# Designing a minibinder against a DUF922 protein

An exposed β-strand beside a charged helix poses a double chemical problem. The strand offers backbone groups that need well-aligned hydrogen-bond partners, while the helix mixes charged side chains with small nonpolar patches. That was the site on this target, a DUF922 domain-containing protein from Pseudomonadota.

Target sequence: MMMNMLLIAGLALGGAVASDGALEHRVQLDHHSGPVAVRYSADVGVAHKQIGAVTTGGRPSTLRCVWSANVTIHREARGSSGTTLARSAGRDGVIEGSRPGWCSANRAAIAQEVAARRDAVRDHLQAVVQEDHGQLRRELDGLHSETRTG

Starting binder, 65 residues: LTAREFKRRARRLARRIARELGARDYDSDPFFYEDDDYYYFDFYLYFYDDDGRRRFDGYYARARR

The two are predicted to dock like this:
Amino acid sequence: MMMNMLLIAGLALGGAVASDGALEHRVQLDHHSGPVAVRYSADVGVAHKQIGAVTTGGRPSTLRCVWSANVTIHREARGSSGTTLARSAGRDGVIEGSRPGWCSANRAAIAQEVAARRDAVRDHLQAVVQEDHGQLRRELDGLHSETRTG
Amino acid sequence: LTAREFKRRARRLARRIARELGARDYDSDPFFYEDDDYYYFDFYLYFYDDDGRRRFDGYYARARR
């Protein structure tokens, strides 16, 4: 019975649905406390704002749904001594746009538009990764003994 | 590693990060907790970039007792 379910599950994967490695990045960094395994990932949230007015009397409606995609980059660093360091760095408005009409009528279309702009999220992730290297070293130095003040 | 030494290191780190990012000092006060094996802290910084966009940075660490 369960063997038939496994075969069906294998066919249901479709390959392209699984993971998007472009929204995750792994690296290992050297530190005097030992090697540090680091994983970055990106989460996307969308904010909407309804503007404009419903019209009567023959004038066109001015309704627009203004939206922004806000990205949070998560970093988890695991040191060899059992130390774990995490950071969550958020930025509003990595992607912005608008659509005519009600936000409620546009939610699916906006979600598809954000998904289609995955390159902007990936580029932001890469920029944060490049900038985070120095910050992570400062965190590691701060939590291990600091012997260089003299 | 004692809880007092861990807290001192964490507070110093938090204040340095806040200064570098231009966050307000009260944003850098870490929350501490511990279990049998580990000391933990977390804290969050809120600030504005040059465009006036709101940014945040959250930090978490775990270190063995």

In the starting model, the binder's first helix lay against the target helix bearing Gln135, Arg138, Glu139 and Leu143. Its third strand paired with the target's Thr84, Ala86, Ser88 and Gly90. All structures and binding effects described here came from prediction, and none was measured. Each mutant was built on the parent, the best design up to that point, and compared with it. Swaps always refer to the binder.

## The helix and the paired strand

Glu20Ala, in the binder's helix, was predicted to weaken binding greatly. Glu20 had rested against the target's Arg138 and formed a salt bridge with it. Alanine has neither the charge nor the reach for this, a likely reason why the mutant could not be placed reliably on the target.

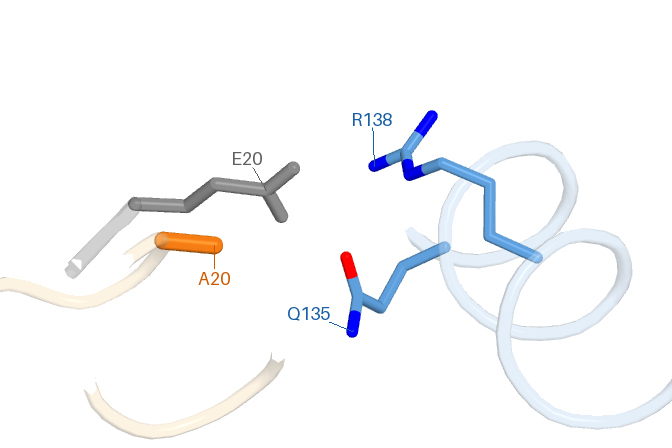
Glu20Ala near the target's Gln135 and Arg138, with the old side chain in gray, the new one in orange and target residues in blue. Dashes in these pictures mark polar contacts in a single prediction; the description keeps to bonds found in a majority of the models.

Phe6Leu/Arg53Gly/Arg55Lys ranked far worse and gave no dependable model of the complex. Phe6, in the helix, had only grazed the target's Leu143. On the third strand, Arg53 had paired with the target's Glu96, despite nearby Arg91, and Arg55 had touched Arg91 and hydrogen-bonded to the Gly90 backbone. Glycine removes a charge and loosens a strand, but its share of the damage was not isolated.

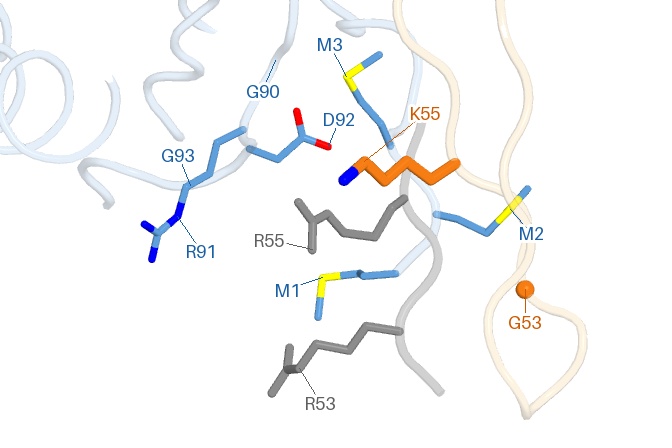
Arg55Lys and Arg53Gly beside the target's Gly90, Arg91, Asp92 and Gly93.

Leu13Ile/Tyr60Phe outperformed the parent in silico and replaced it. In the helix, Leu13 had lain against the target's Glu139, whereas Ile13 met Gly142 and Leu143, a more natural setting for a hydrocarbon. On the strand, Phe60 kept tyrosine's packing and backbone bond with the target's Ala86 and also reached Met5. Either swap might have supplied the gain, which came even though binder Phe41 lost touch with the target's Leu143.

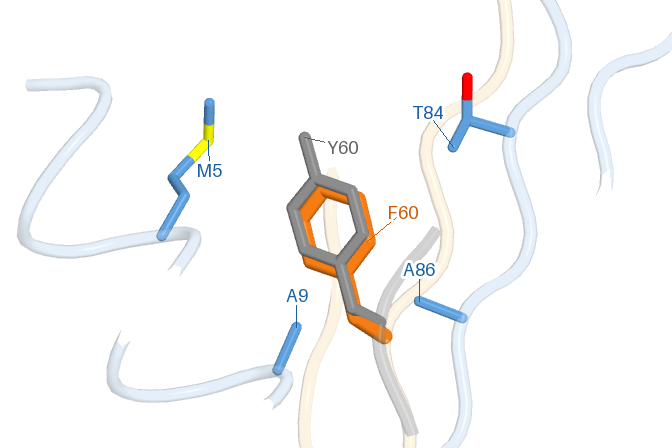
Tyr60Phe with the target's Met5, Ala9, Thr84 and Ala86.

Phe60Gln was predicted to bind more weakly. Glutamine preserved the backbone bond to the target's Ala86 but gave up the packing against Ala86 and Met5. The binder shifted, and its Arg9 came away from the target's Leu143. A flexible polar side chain seemed a poor substitute for a flat nonpolar ring.

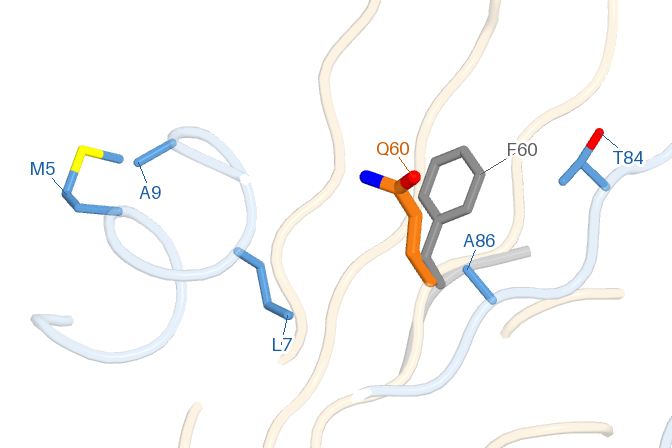
Phe60Gln among the target's Met5, Leu7, Ala9, Thr84 and Ala86.

## The helix and its N-terminal approach

Leu1Met ranked better and was carried forward. Leu1, at the binder's tip, had made no consistent contact, and Met1 merely brushed the target's Leu143. So faint a contact did little to explain the gain.

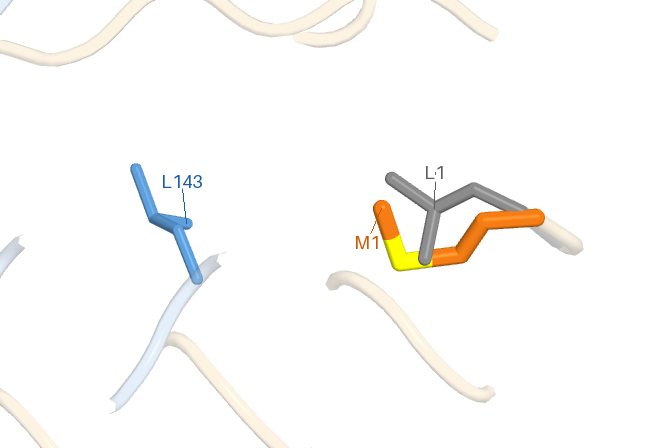
Leu1Met and the target's Leu143.

Arg12Leu/Ile13Tyr/Leu21Glu, all in the helix, underperformed badly in silico, leaving no trustworthy binding geometry. Arg12 had held no lasting contact, Ile13 had fitted against the target's Gly142 and Leu143, and Leu21 had skimmed Glu131 and Gln135. Tyrosine may have crowded the helices, or the new glutamate may have been repelled by the target's Glu131.

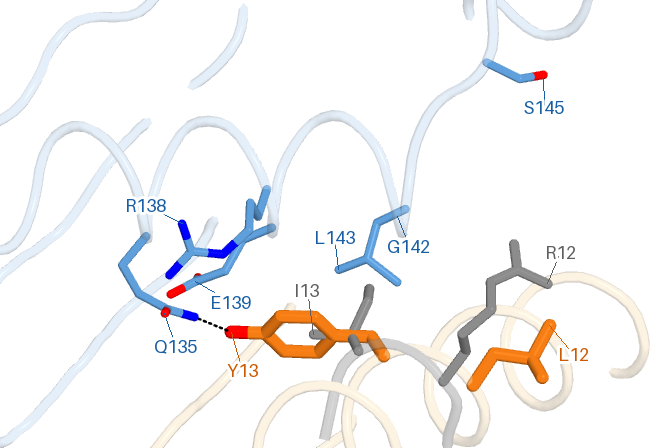
Ile13Tyr and Arg12Leu facing the target helix around Glu139, Gly142 and Leu143.

## Side chains along the third strand

Phe56Ile was predicted to weaken binding sharply. Phe56 had made a backbone hydrogen bond with the target's Gly90, but Ile56 kept no regular contact. The binder moved, its Asp57 bonded to Gly90 instead, and its helix lost packing against the target's Gln135 and Arg138. Isoleucine usually suits strands, so the ring's shape may have helped hold this alignment.

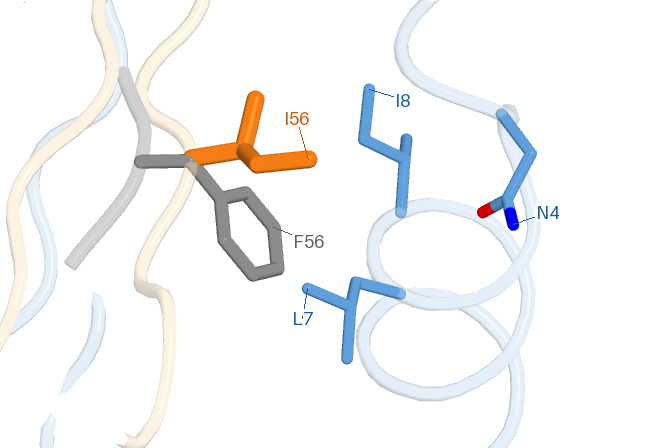
Phe56Ile, with the old binder laid onto the new pose, near the target's Asn4, Leu7 and Ile8.

Arg54Phe/Phe56Leu also ranked far worse, and its position on the target was unresolved. Arg54 had formed a salt bridge with the target's Asp92, which phenylalanine cannot do, and Phe56 had paired with Gly90. The result fitted a preference for a ring at 56, although the accompanying swap prevented a clean test.

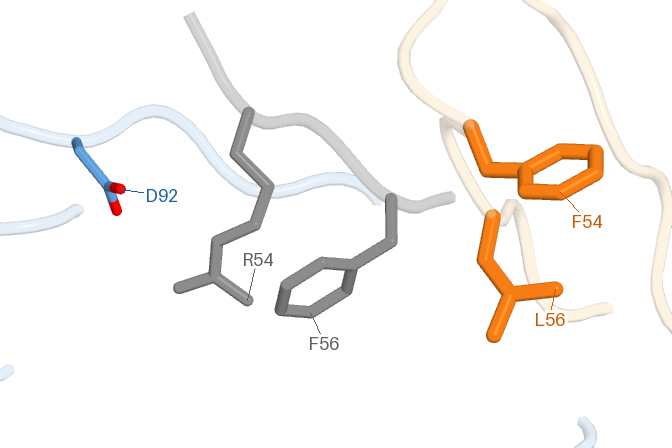
Phe56Leu and Arg54Phe with the target's Asp92.

Phe60Val was predicted to bind much more weakly. Like glutamine, valine kept the backbone bond to the target's Ala86 and lost the side-chain packing there. The binder shifted, gaining a salt bridge from its Arg62 to the target's Glu76 but losing helix packing against Gln135, Arg138 and Leu143. A small nonpolar group was apparently insufficient.

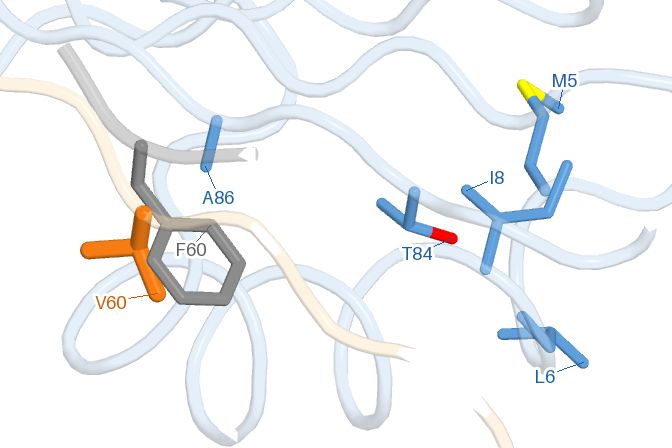
Phe60Val near the target's Met5, Leu6, Ile8, Thr84 and Ala86.

## Charged positions and the strand's middle

Arg9Lys/Glu20Asp/Arg54Lys left predicted binding about the same, and the parent was retained. All these swaps conserved charge. Lys9 reproduced arginine's hydrogen bonds to the backbone of the target's Leu143 and Ser145, and Asp20 kept the Arg138 salt bridge without glutamate's packing. Lys54 lost the bridge to the target's Asp92, which suggested that this pair was dispensable. Together with Glu20Ala, the result pointed to charge as the important feature at 20.

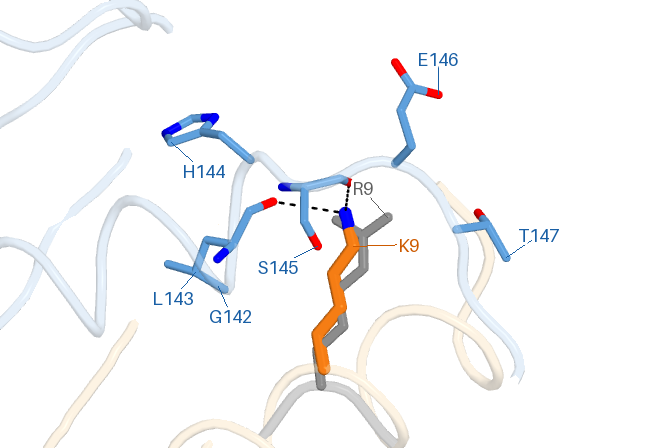
Arg9Lys beside the target segment from Gly142 to Thr147.

Arg55Ala underperformed in silico. Arg55 had lain against the target's Arg91, uncomfortably near the like charge of Arg87, whereas alanine scarcely reached Gly90 and Arg91. Binder Ile17 also left the target's Gln135 and Glu139 for Arg87. Any relief from repulsion seemed to be outweighed by lost packing.

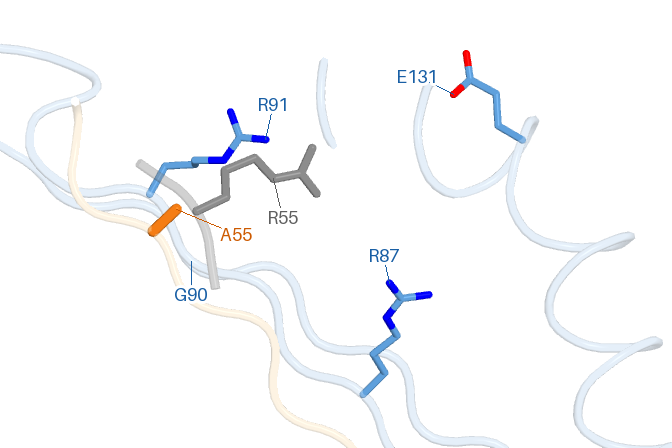
Arg55Ala with the target's Arg87, Gly90, Arg91 and Glu131.

Tyr44Lys/Arg55Asn/Gly58Leu ranked level with the parent and was not adopted. On the second strand, lysine gave up Tyr44's slight touch on the target's Ile8. Asn55 still packed against the target's Arg91, and Leu58 preserved glycine's backbone bond with Ser88. Unless the swaps masked one another, position 55 needed some bulk more than a positive charge, and 58 had room for a side chain.

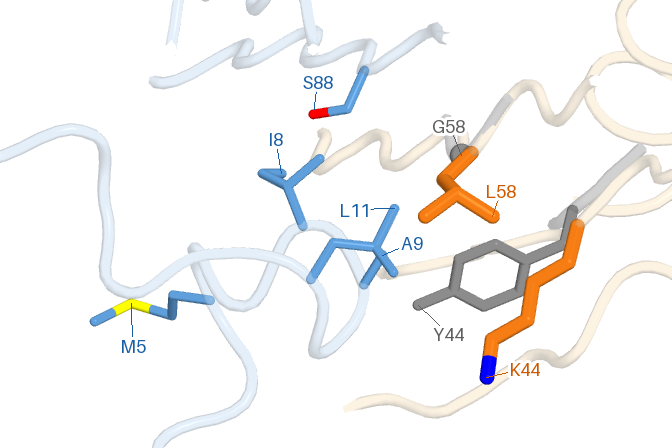
Gly58Leu and Tyr44Lys near the target's Met5, Ile8, Leu11 and Ser88.

Tyr33Met/Arg54His/Gly58Asp was predicted to weaken binding severely, and no convincing complex emerged. Tyr33, on the first strand, had just grazed the target's Met3, while Arg54 had paired with Asp92 and Gly58 with Ser88. Since leucine had been accommodated at 58, aspartate's charge and poor strand-forming tendency were more plausible suspects than its size. The other swaps could also have been responsible.

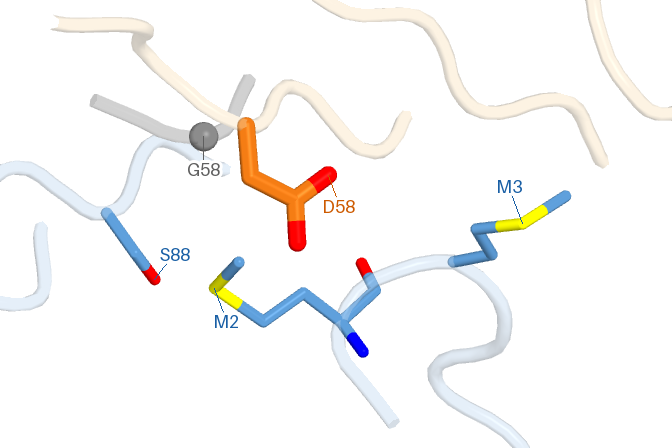
Gly58Asp with the target's Met2, Met3 and Ser88.

## The strand near Thr84 and the neighboring helix

Glu5Gln/Arg62Trp/Arg64Gln ranked much worse. Gln5 lost glutamate's contact with the target's Thr147, and position 64 traded a light touch on Ser81 for one on Gly82. Trp62 kept the backbone bond to the target's Thr84 and spread over Glu76, Thr84 and Ala86, but lacked arginine's hydrogen bond to Gly82. The binder's helix also lost contacts with Gln135, Arg138 and Leu143 while gaining others near Gly142. Extra local packing did not ensure a better interface overall.

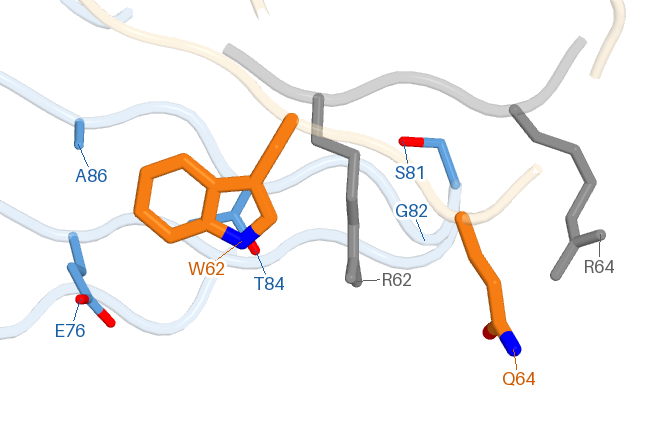
Arg62Trp and Arg64Gln beside the target's Glu76, Ser81, Gly82, Thr84 and Ala86.

Phe60Leu underperformed by a wide margin in silico, with no reliable placement of the binder. Phe60 had both bonded to and covered the target's Ala86. Leucine is comparably hydrophobic but branched, which strengthened the inference that a flat ring mattered here.

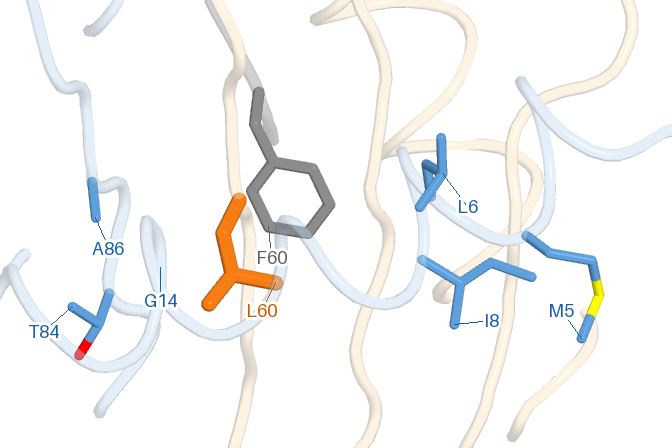
Phe60Leu among the target's Met5, Leu6, Ile8, Thr84 and Ala86.

Arg9Gln/Phe60Trp was predicted to bind far more weakly, and its geometry too remained uncertain. Arg9 had hydrogen-bonded to the backbone of the target's Leu143 and Ser145, and Phe60 had packed against Ala86. Glutamine is shorter than arginine and uncharged, while tryptophan is larger than phenylalanine. Either change could have spoiled the fit.

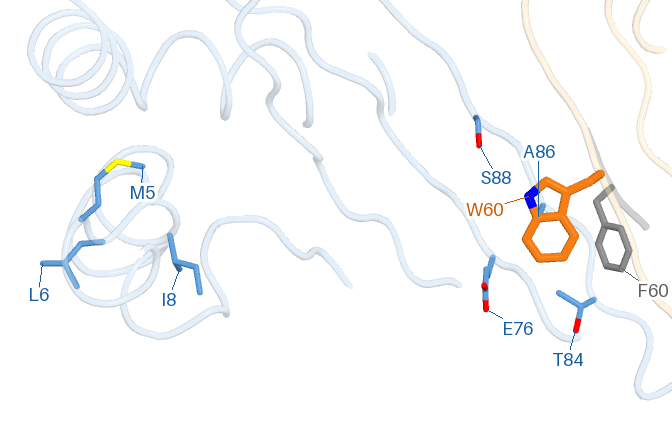
Phe60Trp near the target's Met5, Glu76, Thr84, Ala86 and Ser88.

Ala10Leu/Arg12Thr/Asp57Glu was predicted to strengthen binding and became the parent. In the helix, Leu10 gained a glancing contact with the target's Leu143, and position 12 stayed without a steady partner. Glu57 kept aspartate's salt bridge to the target's Arg87 and its packing against Ala89. Binder Phe60 gained contact with the target's Thr84, while some helix packing was lost. Glutamate suits strands better than aspartate does, and leucine might have firmed up the binder's core, but no swap could be credited alone.

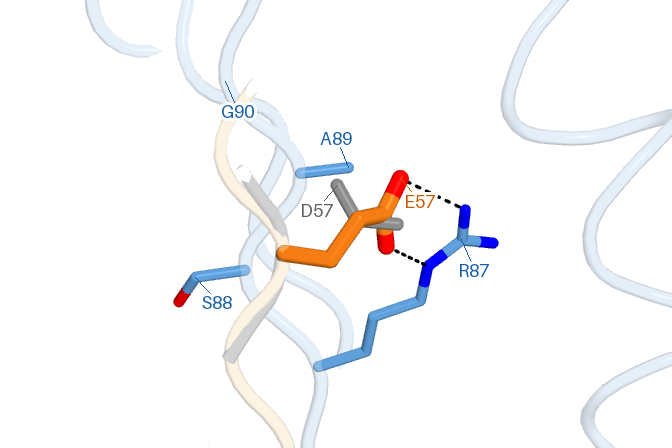
Asp57Glu beside the target's Arg87, Ser88, Ala89 and Gly90.

## The interface as a whole

The best design combined Leu1Met/Ala10Leu/Arg12Thr/Leu13Ile/Asp57Glu/Tyr60Phe. It ranked far better than the starting binder, and its interface was predicted with confidence.

Final sequence: MTAREFKRRLRTIARRIARELGARDYDSDPFFYEDDDYYYFDFYLYFYDDDGRRRFEGYFARARR

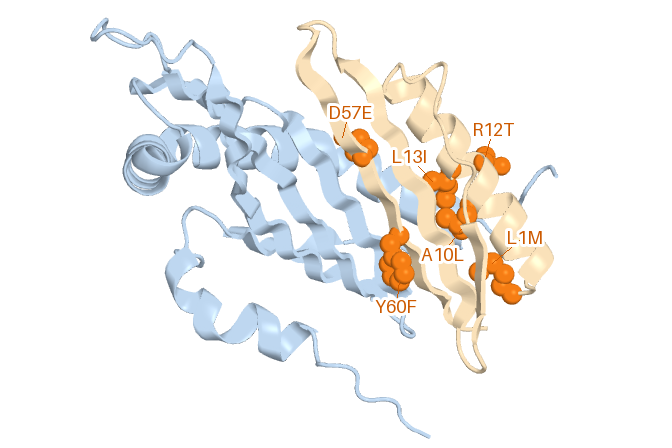
The final complex, with the target in pale blue, the binder in pale orange and the side chains that differ from the start as orange spheres.

Along the target's strand, the predictions favored backbone pairing of binder positions 56, 58, 60 and 62 with Gly90, Ser88, Ala86 and Thr84, respectively. Phenylalanine was preferred at 56 and 60, with tyrosine also workable at 60. The favored designs had an acid at 57 for the target's Arg87, a side chain at 55 large enough to reach Arg91, and arginine at 53 and 62, facing Glu96 and the Gly82 backbone.

Against the target's helix, the predictions favored an acid at binder position 20 for Arg138 and arginine or lysine at 9 for the backbone around Leu143. Aliphatic side chains at 13 and 17 supplied packing, and Tyr59 linked the target's strand and helix by touching Arg87, Gln135 and Glu139.

The clearest things to avoid were alanine at 20 or 55 and the nonaromatic replacements tried at 56 and 60. Glycine at 53, tyrosine at 13, aspartate at 58 and tryptophan at 60 or 62 also deserved caution, although each fared poorly only in the company of other swaps.